# Designing a minibinder for a DUF4265 domain-containing protein

The target is a DUF4265 domain-containing protein, or possibly one domain of it. Its binding site spans several strands and neighbouring loops, mixing hydrophobic, polar and charged side chains.

Target sequence: MASREPAYERQPVFVTHQDPVGRAEQNQIAQADLAPYGMADQVEQLWLLDQGNGTYALACIPFCVHGLALHDRVRLSDDGRWVTGLVEPSGHRALRMLWTPTTDHAQLTHRTARVKTEIATAGLLSEWRGRHVAIDLPPAIRPQPLLALMAQEVDAGQASWKWADTEPFAG

Starting minibinder, 81 residues: DVEEVVKKIIENAEYIGVQPFPEDYRINLSFSAVVEDEDGDDVEVFIILTFKKGKFKDVEIMTDNEKVRDELVDLLEKEFK

Computed backbone of the complex, before any changes:
């Protein structure tokens, strides 16, 4: 139920997707409010594919919004600007990791490259935004070597990770 | 055309798509680009232009850089109004 759009005290900060995994020839752009997830005055820009029936399939792997994953079918506000509800889950999951800030850019590049290699070995899609990765997990996929590597990064204090398991649009 | 006008302001702008709203006689045209801020750092932007009954109505810029957003809004509104 989407009865109103978010209100912000100032211009919101956007989490954007410049290289979405699901980009097609005709795409739609909308946004999701991140305040319910503790990110006040922030929004996530999302890529969508019109399904021709008033619903849209998610064409990117969310970095911040909870409860949405690649190929989820969603609905938009009347003006087309806001994602307002989940119509049908795709069965995919999103796994996210954020590396700790560092001035040692070569080490960060090395650490992220190891994870990039394991993602590719597992045949998985991912999107990257600086120190932030979002990984698509198709139904029933359990990429044990990747998860073990990501757990090592977290245990070493180099990164944190999150599953996007929280119900979407919870206030 | 609209794409040519946008590219005059933002040379590397890339057309993403159109969303029609026929009951409202409205369409949204969307573009993506990477522009430079005042420090020369790259800024990702997404642009939604709304037209109603063939006339420009508004622009929304989705970006994490407020100054770049404000500058692009000003430039695009001037060109389409």
């Amino acid at each position: 139920m989407a009865s109103r759009e978010p209100a912000y005290e100032r211009q919101p900060v956007f989490v954007t997707h410049q290289d979405p995994v699901g980009r097609a020839e005709q795409n739609q752009i909308a946004q999701a409010d991140l305040a319910p997830y503790g990110m006040a005055d922030q929004v996530e820009q999302l890529w969508l594919l019109d399904q021709g029936n008033g619903t849209y399939a998610l064409a990117c792997i969310p970095f911040c919004v909870h409860g949405l994953a690649l190929h989820d079918r969603v609905r938009l506000s009347d003006d087309g600007r806001w994602v307002t509800g989940l119509v049908e889950p795709s069965g995919h999951r999103a796994l996210r990791m954020l590396w700790t800030p560092t001035t040692d850019h070569a080490q960060l590049t090395h650490r992220t490259a190891r994870v990039k290699t394991e993602i590719a070995t597992a045949g998985l899609l991912s999107e990257w935004r600086g120190r932030h990765v979002a990984i698509d997990l198709p139904p029933a996929i359990r990429p044990q070597p990747l998860l073990a590597l990501m757990a090592q990064e977290v245990d070493a204090g180099q990164a944190s990770w999150k599953w996007a398991d929280t119900e979407p649009f919870a206030g | 055309d609209v794409e040519e006008v946008v590219k005059k302001i933002i040379e590397n702008a890339e057309y993403i798509g159109v969303q029609p709203f026929p009951e409202d006689y409205r369409i949204n045209l969307s573009f993506s680009a990477v522009v430079e801020d005042e420090d020369g750092d790259d800024v990702e932007v997404f642009i939604i232009l709304t037209f109603k009954k063939g006339k420009f109505k508004d622009v929304e810029i989705m970006t994490d850089n407020e100054k770049v957003r404000d500058e692009l809004v000003d430039l695009l509104e001037k060109e389409f109004k």

All structures and effects described here are a model's predictions, plausible but untested by experiment. Each mutant is made from the running best, initially the starting design, and compared with it. Substitutions always refer to the binder.

## The first strand and its neighbours

Problem: A colleague thinks Y15Q changes binding. Does it, and in which direction?

Solution: Predicted binding is far poorer. Binder Tyr15 hydrogen-bonds to target Gln26, and with glutamine there the model finds no reliable complex. Glutamine can also form hydrogen bonds, so tyrosine's reach or its preference for strands may matter.

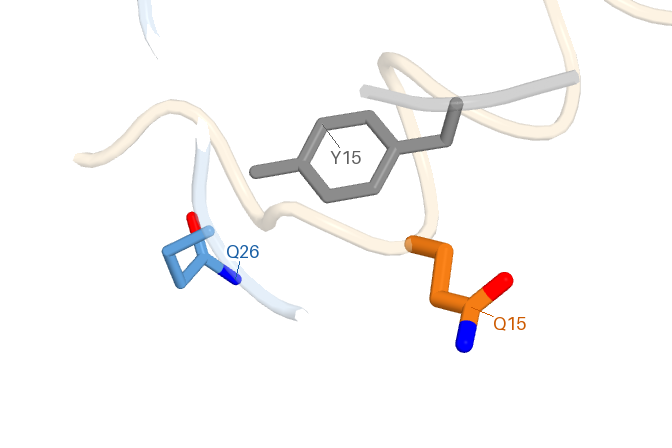
Y15Q overlaid on the earlier pose near target Gln26, with the old side chain gray, the new one orange and the target blue. These views use one predicted model apiece and draw its polar contacts as dashes; the text counts only contacts that most of the models share.

Problem: What is the expected effect of F21M, R26F and I48F together?

Solution: They are expected to diminish binding greatly. Binder Phe21 rests on target Asp79 and Gly80, binder Arg26 hydrogen-bonds to that loop's backbone, and binder Ile48 meets target Ile29 and Arg81. The mutant cannot be placed with confidence. Phenylalanine cannot supply arginine's hydrogen bonds, though any of the substitutions could be responsible.

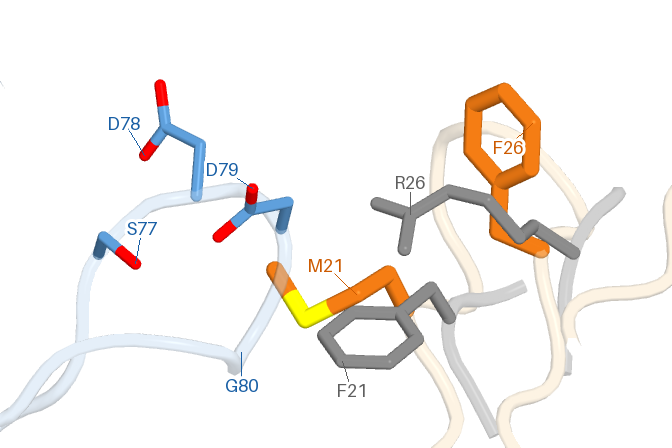
F21M and R26F overlaid on the earlier pose, beside target Asp78, Asp79 and Gly80.

Problem: The budget covers only mutants that improve binding. Does G17T with V18Q and E44Q qualify?

Solution: It doesn't; predicted binding drops sharply. Binder Gly17 grazes the target beside Val18, whose backbone hydrogen-bonds to target Gln26 and Gln28, while binder Glu44 bonds to target Thr16. No dependable pose remains, perhaps because the new side chains disturb the first strand's close approach.

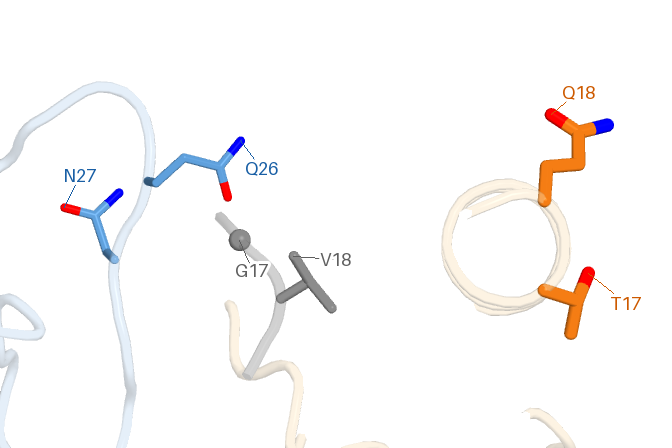
V18Q and G17T overlaid on the earlier pose, near target Gln26 and Asn27.

Problem: If E14Y were made, how would the binder's grip change?

Solution: Its modelled grip would loosen greatly. Binder Glu14 forms a salt bridge with target Arg23. Neutral tyrosine cannot preserve that charge pair, which may explain why the mutant has no convincing placement.

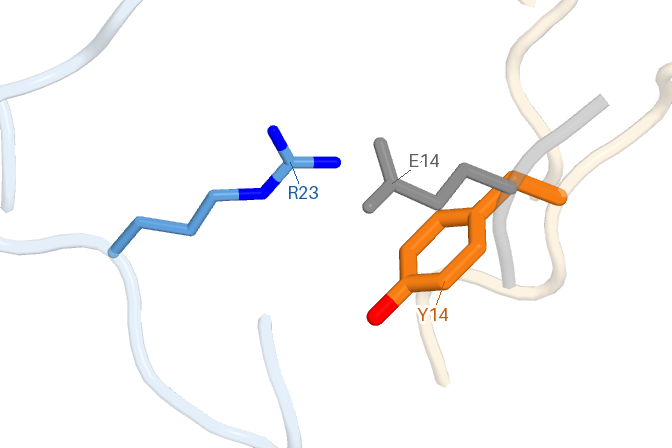
E14Y beside target Arg23.

Problem: Say we introduce I16E, N28A and M62R. Gain, loss or no real change?

Solution: A large predicted loss. Binder Ile16 pairs its backbone with target Asn27 and covers target Ile29 and Trp47. Binder Met62 lies against a patch including target Phe14 and Ile29, and binder Asn28 bonds to the backbone of target Asp79. The mutant's pose is uncertain, plausibly because it puts charges on hydrophobic surface while removing a hydrogen bond.

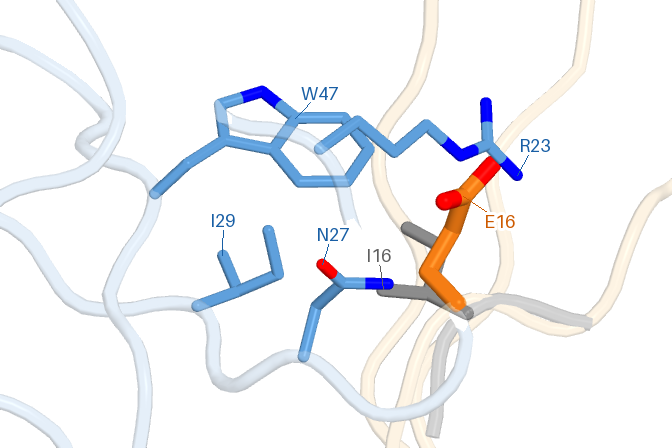
I16E overlaid on the earlier pose, near target Asn27, Ile29 and Trp47.

Problem: In your view, is F21Y with A33V and T63I a gain or a loss?

Solution: Seemingly a large loss, as computed. Binder Tyr21 keeps phenylalanine's contact with target Gly80 but not Asp79, while binder Val33 and Ile63 make little or no contact. Binder Val18, Asn28 and Glu44 lose hydrogen bonds, although binder Asp64 now meets target Thr16. Such scattered changes suggest that the sheet sits differently.

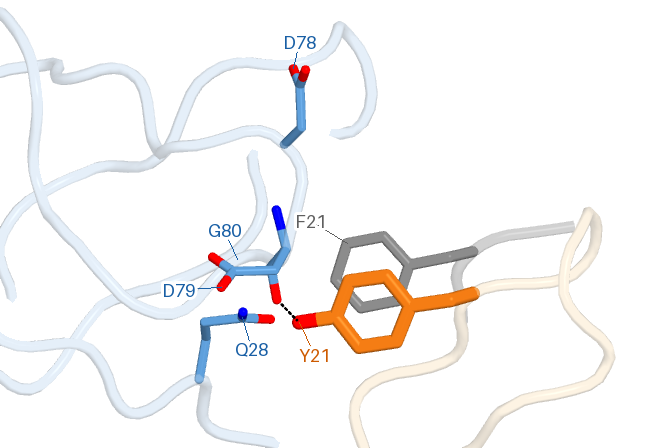
F21Y near target Gln28, Asp79 and Gly80.

## Across the sheet and its loops

Problem: A colleague expects D64V to alter binding. What is your opinion?

Solution: The mutant is predicted to bind more poorly. Binder Asp64, in a loop, forms a salt bridge with target Arg129, whereas valine leans on target Phe14. The hydrophobic contact apparently does not repay the loss of the acidic group.

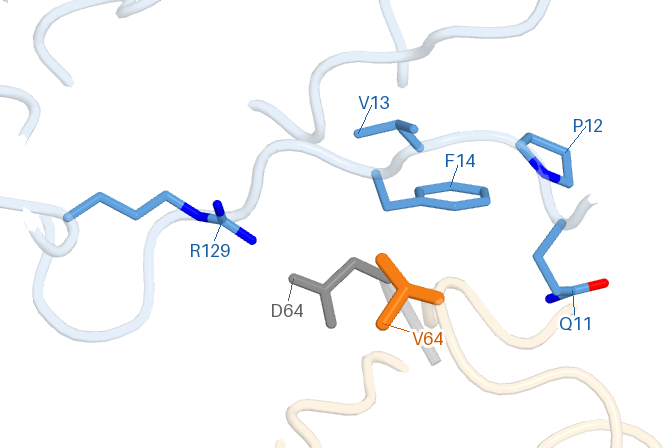
D64V with target Phe14 and Arg129.

Problem: In short, what should we expect from F21L, D24Q and F46Y?

Solution: They are expected to enhance binding, and this mutant becomes the running best. On the binder's third strand, Tyr46 retains phenylalanine's packing against target Thr16, Ile29 and Gln45, loses Gln18 and Trp47, and adds a hydrogen bond to the backbone of target His17. Binder Leu21 still meets target Asp79, and binder Gln24 brushes target Asp78. A ring with a hydroxyl plausibly suits this partly polar patch, but its contribution is not isolated.

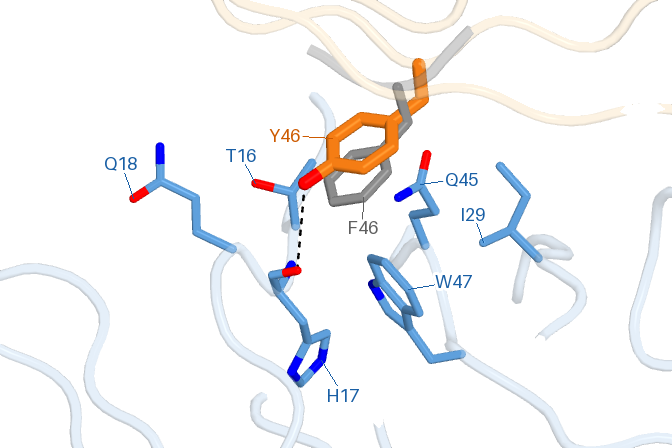
F46Y among target Thr16, His17, Ile29 and Gln45.

Problem: We can afford only improvements. Does G17Q with Q19L and E77W qualify?

Solution: It doesn't; computed binding falls steeply. Binder Gln19 hydrogen-bonds to target Tyr56 and the backbone of target Gly80, which leucine's side chain cannot do. Replacing binder Gly17 may again crowd the strand, while binder Glu77 has no lasting target contact. No trustworthy complex emerges to distinguish these effects.

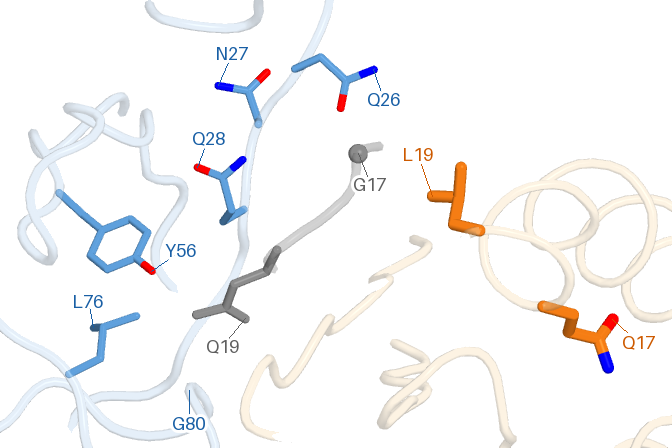
Q19L and G17Q overlaid on the earlier pose, near target Gln28, Tyr56 and Gly80.

Problem: What would Q19P, E44M and R69Y do to the binder's grip?

Solution: Its predicted grip would be far looser. Binder Gln19, Glu44 and Arg69 hydrogen-bond to target Tyr56, Thr16 and Gln11, respectively. The mutant replaces all three and has no settled pose. Proline, lacking a backbone NH, may also distort the first strand.

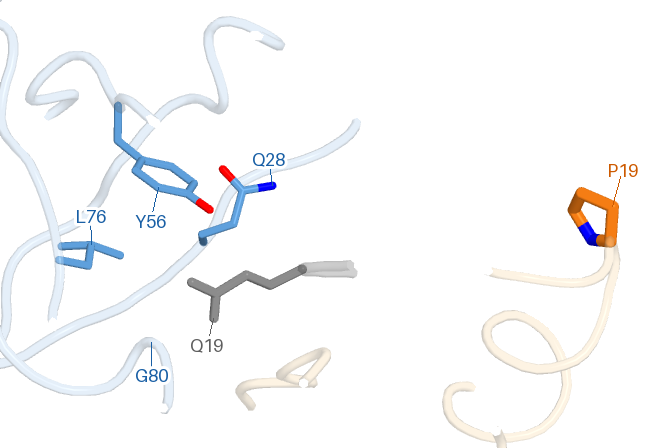
Q19P overlaid on the earlier pose, near target Gln28 and Tyr56.

Problem: Say we engineer in D64Y, E66D and R69E. Gain, loss or no real change?

Solution: A large modelled loss. In the running best, Asp64 now touches target Val13 and bonds to the backbone of target Phe14. On the binder's second helix, Arg69 bonds to target Gln11, which binder Glu66 only skims. Added bulk and a reversed charge may upset this region, but the mutant's placement is too uncertain to tell.

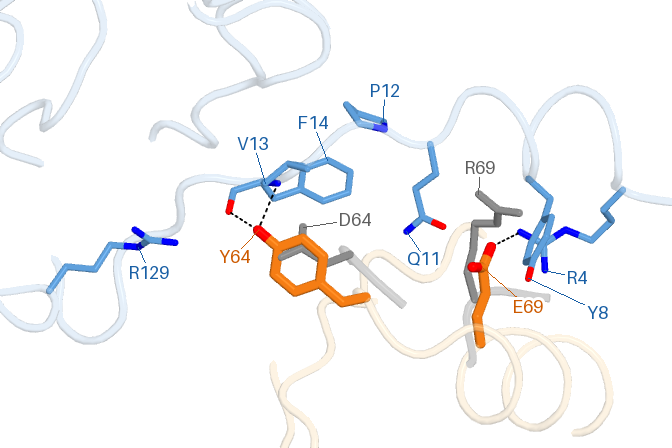
D64Y and R69E near target Gln11, Val13, Phe14 and Arg129.

Problem: Would you call E44P a gain or a loss?

Solution: A predicted gain, so Pro44 joins Leu21, Gln24 and Tyr46 in the running best. On the third strand, proline keeps glutamate's packing against target Gln18 but gives up the hydrogen bond to target Thr16. Binder Met62 regains target Ala30, while some other contacts lapse. The contacts do not explain the gain; proline may stiffen a useful backbone shape.

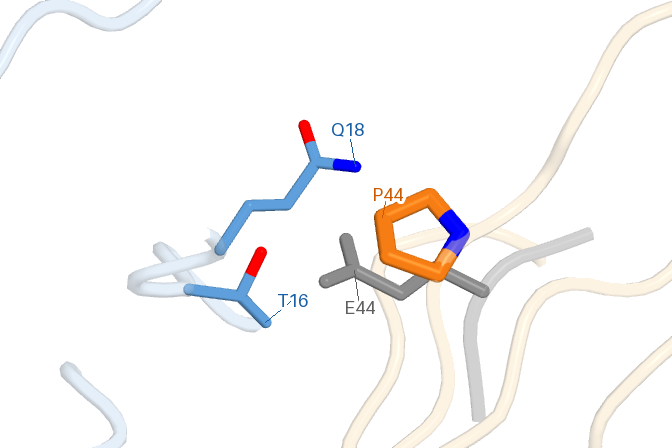
E44P beside target Thr16 and Gln18.

## Polar and charged contacts around the sheet

Problem: A colleague thinks Q19K, I61V and D64E shift binding. Do they, and which way?

Solution: Yes, predicted binding is poorer. Binder Lys19 lies against target Gln28 and Tyr56 without glutamine's hydrogen bond. Binder Glu64 preserves the salt bridge that aspartate now makes with target Arg129, and binder position 61 stays peripheral. Hydrogen bonds lost at binder Ile16 and Glu60 may add to the cost.

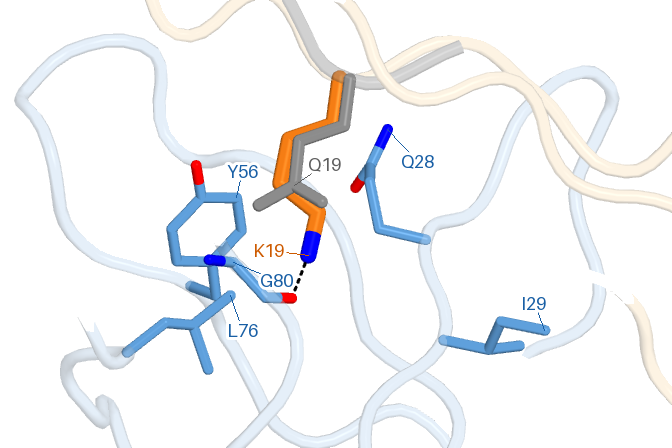
Q19K near target Gln28, Ile29 and Tyr56.

Problem: What is the expected effect of Q19K alone?

Solution: It is expected to diminish binding greatly. Here lysine keeps the hydrogen bond to target Tyr56 and extends its packing to target Leu76, while binder Arg26 loses its packing against target Asp79. These contacts hardly explain so large a drop. Confining a long, charged side chain here may be costly.

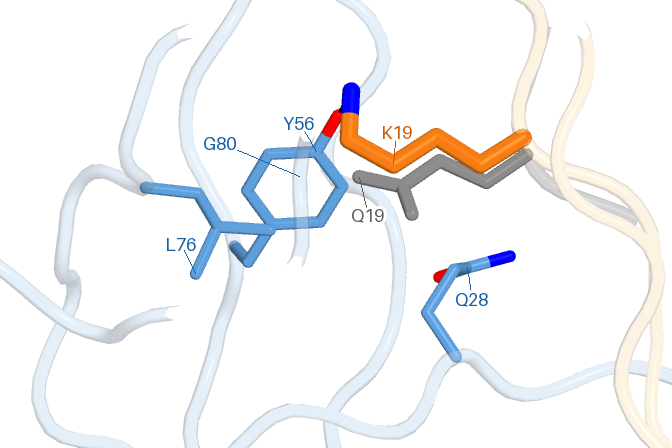
Q19K among target Gln28, Tyr56, Leu76 and Gly80.

Problem: Only mutants that improve binding are funded. Does E14R qualify?

Solution: It doesn't; modelled binding goes far down. Binder Glu14's salt bridge gives way to a positive charge that would face target Arg23, and no reliable complex is found. Together with E14Y, this suggests that the negative charge matters.

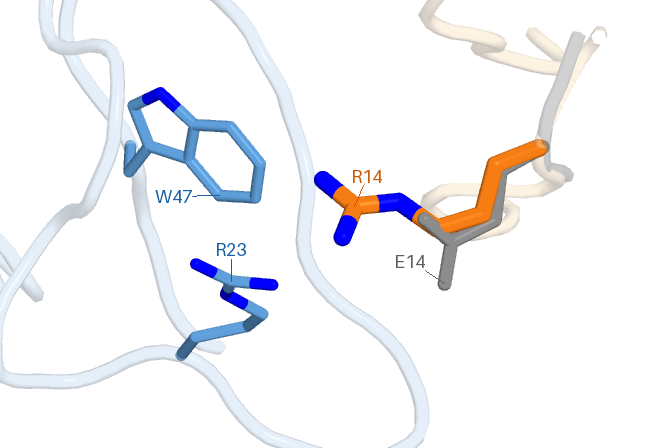
E14R near target Arg23 and Trp47.

Problem: If Q19N, R69H and D70S were made, would the grip change?

Solution: The predicted grip stays about the same, so the running best is retained. Binder Asn19 keeps the hydrogen bond to target Tyr56, binder His69 still meets target Gln11, and binder position 70 remains out of steady contact. A shorter neutral amide seems acceptable in this combination, despite contacts lost at binder Leu21 and Glu60.

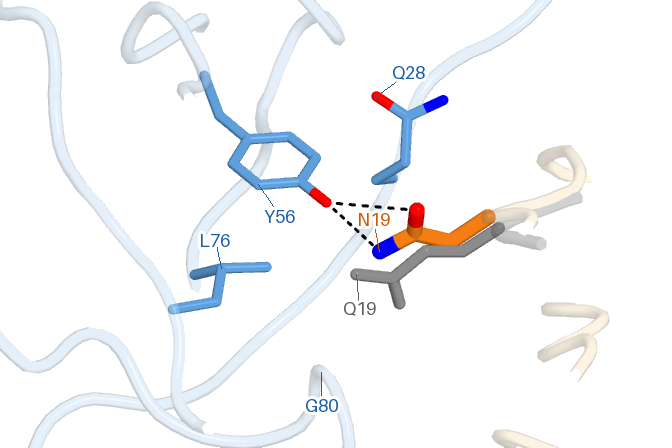
Q19N beside target Gln28 and Tyr56.

Problem: Say we introduce Q24D, Y46F and E60K. Gain, loss or no real change?

Solution: A computed loss. Binder Asp24 loses contact with target Asp78, and binder Phe46 packs broadly but cannot hydrogen-bond to target His17. Binder Lys60 forfeits glutamate's salt bridge to target Arg81 and hydrogen bond to target Gln31. Each lost interaction could contribute.

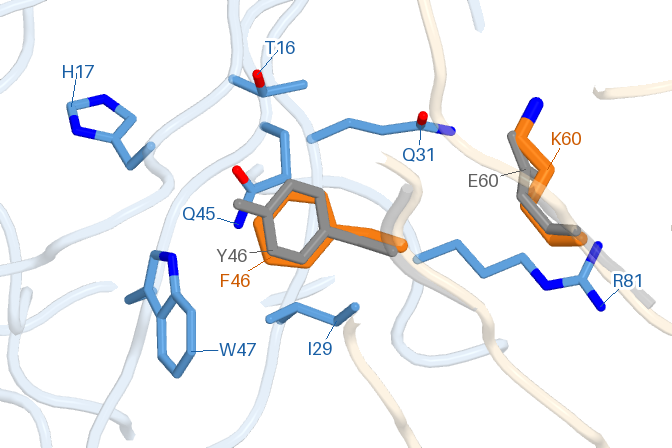
Y46F and E60K with target His17, Gln31, Trp47 and Arg81.

## The whole interface

The best design overall carries F21L, D24Q, E44P and F46Y, and is predicted to bind better than the start.

Final sequence: DVEEVVKKIIENAEYIGVQPLPEQYRINLSFSAVVEDEDGDDVPVYIILTFKKGKFKDVEIMTDNEKVRDELVDLLEKEFK

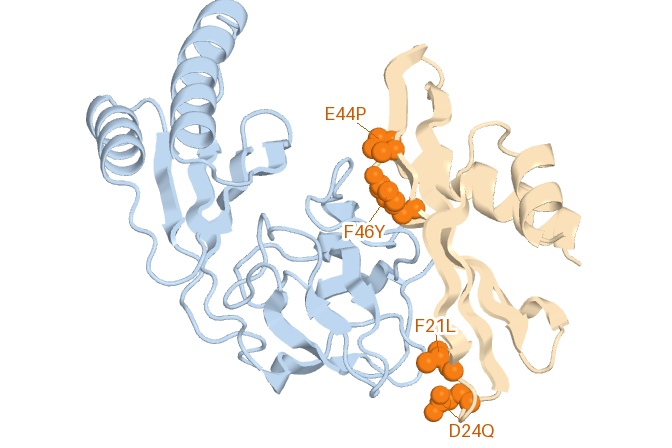
The final complex, with the target pale blue, the binder pale orange and side chains that differ from the start as orange spheres.

The predictions favor a binder sheet with a hydrophobic centre: Ile16 and Ile48 against target Ile29, and binder Met62 against target Phe14. Backbone hydrogen bonds from binder positions 16 and 18 hold the first strand alongside target Asn27 and Gln28. Proline is favored at binder position 44, as is a hydrogen-bonding Tyr46 in combination with Leu21 and Gln24.

Around that centre, they favor acidic side chains at binder positions 14, 60 and 64, facing target Arg23, Arg81 and Arg129, although position 60 is never changed alone. They also favor keeping binder Tyr15, a neutral amide at position 19 beside target Tyr56, and probably glycine at 17. They argue against removing or reversing those negative charges, placing lysine at 19 and, more tentatively, putting charges on the hydrophobic centre.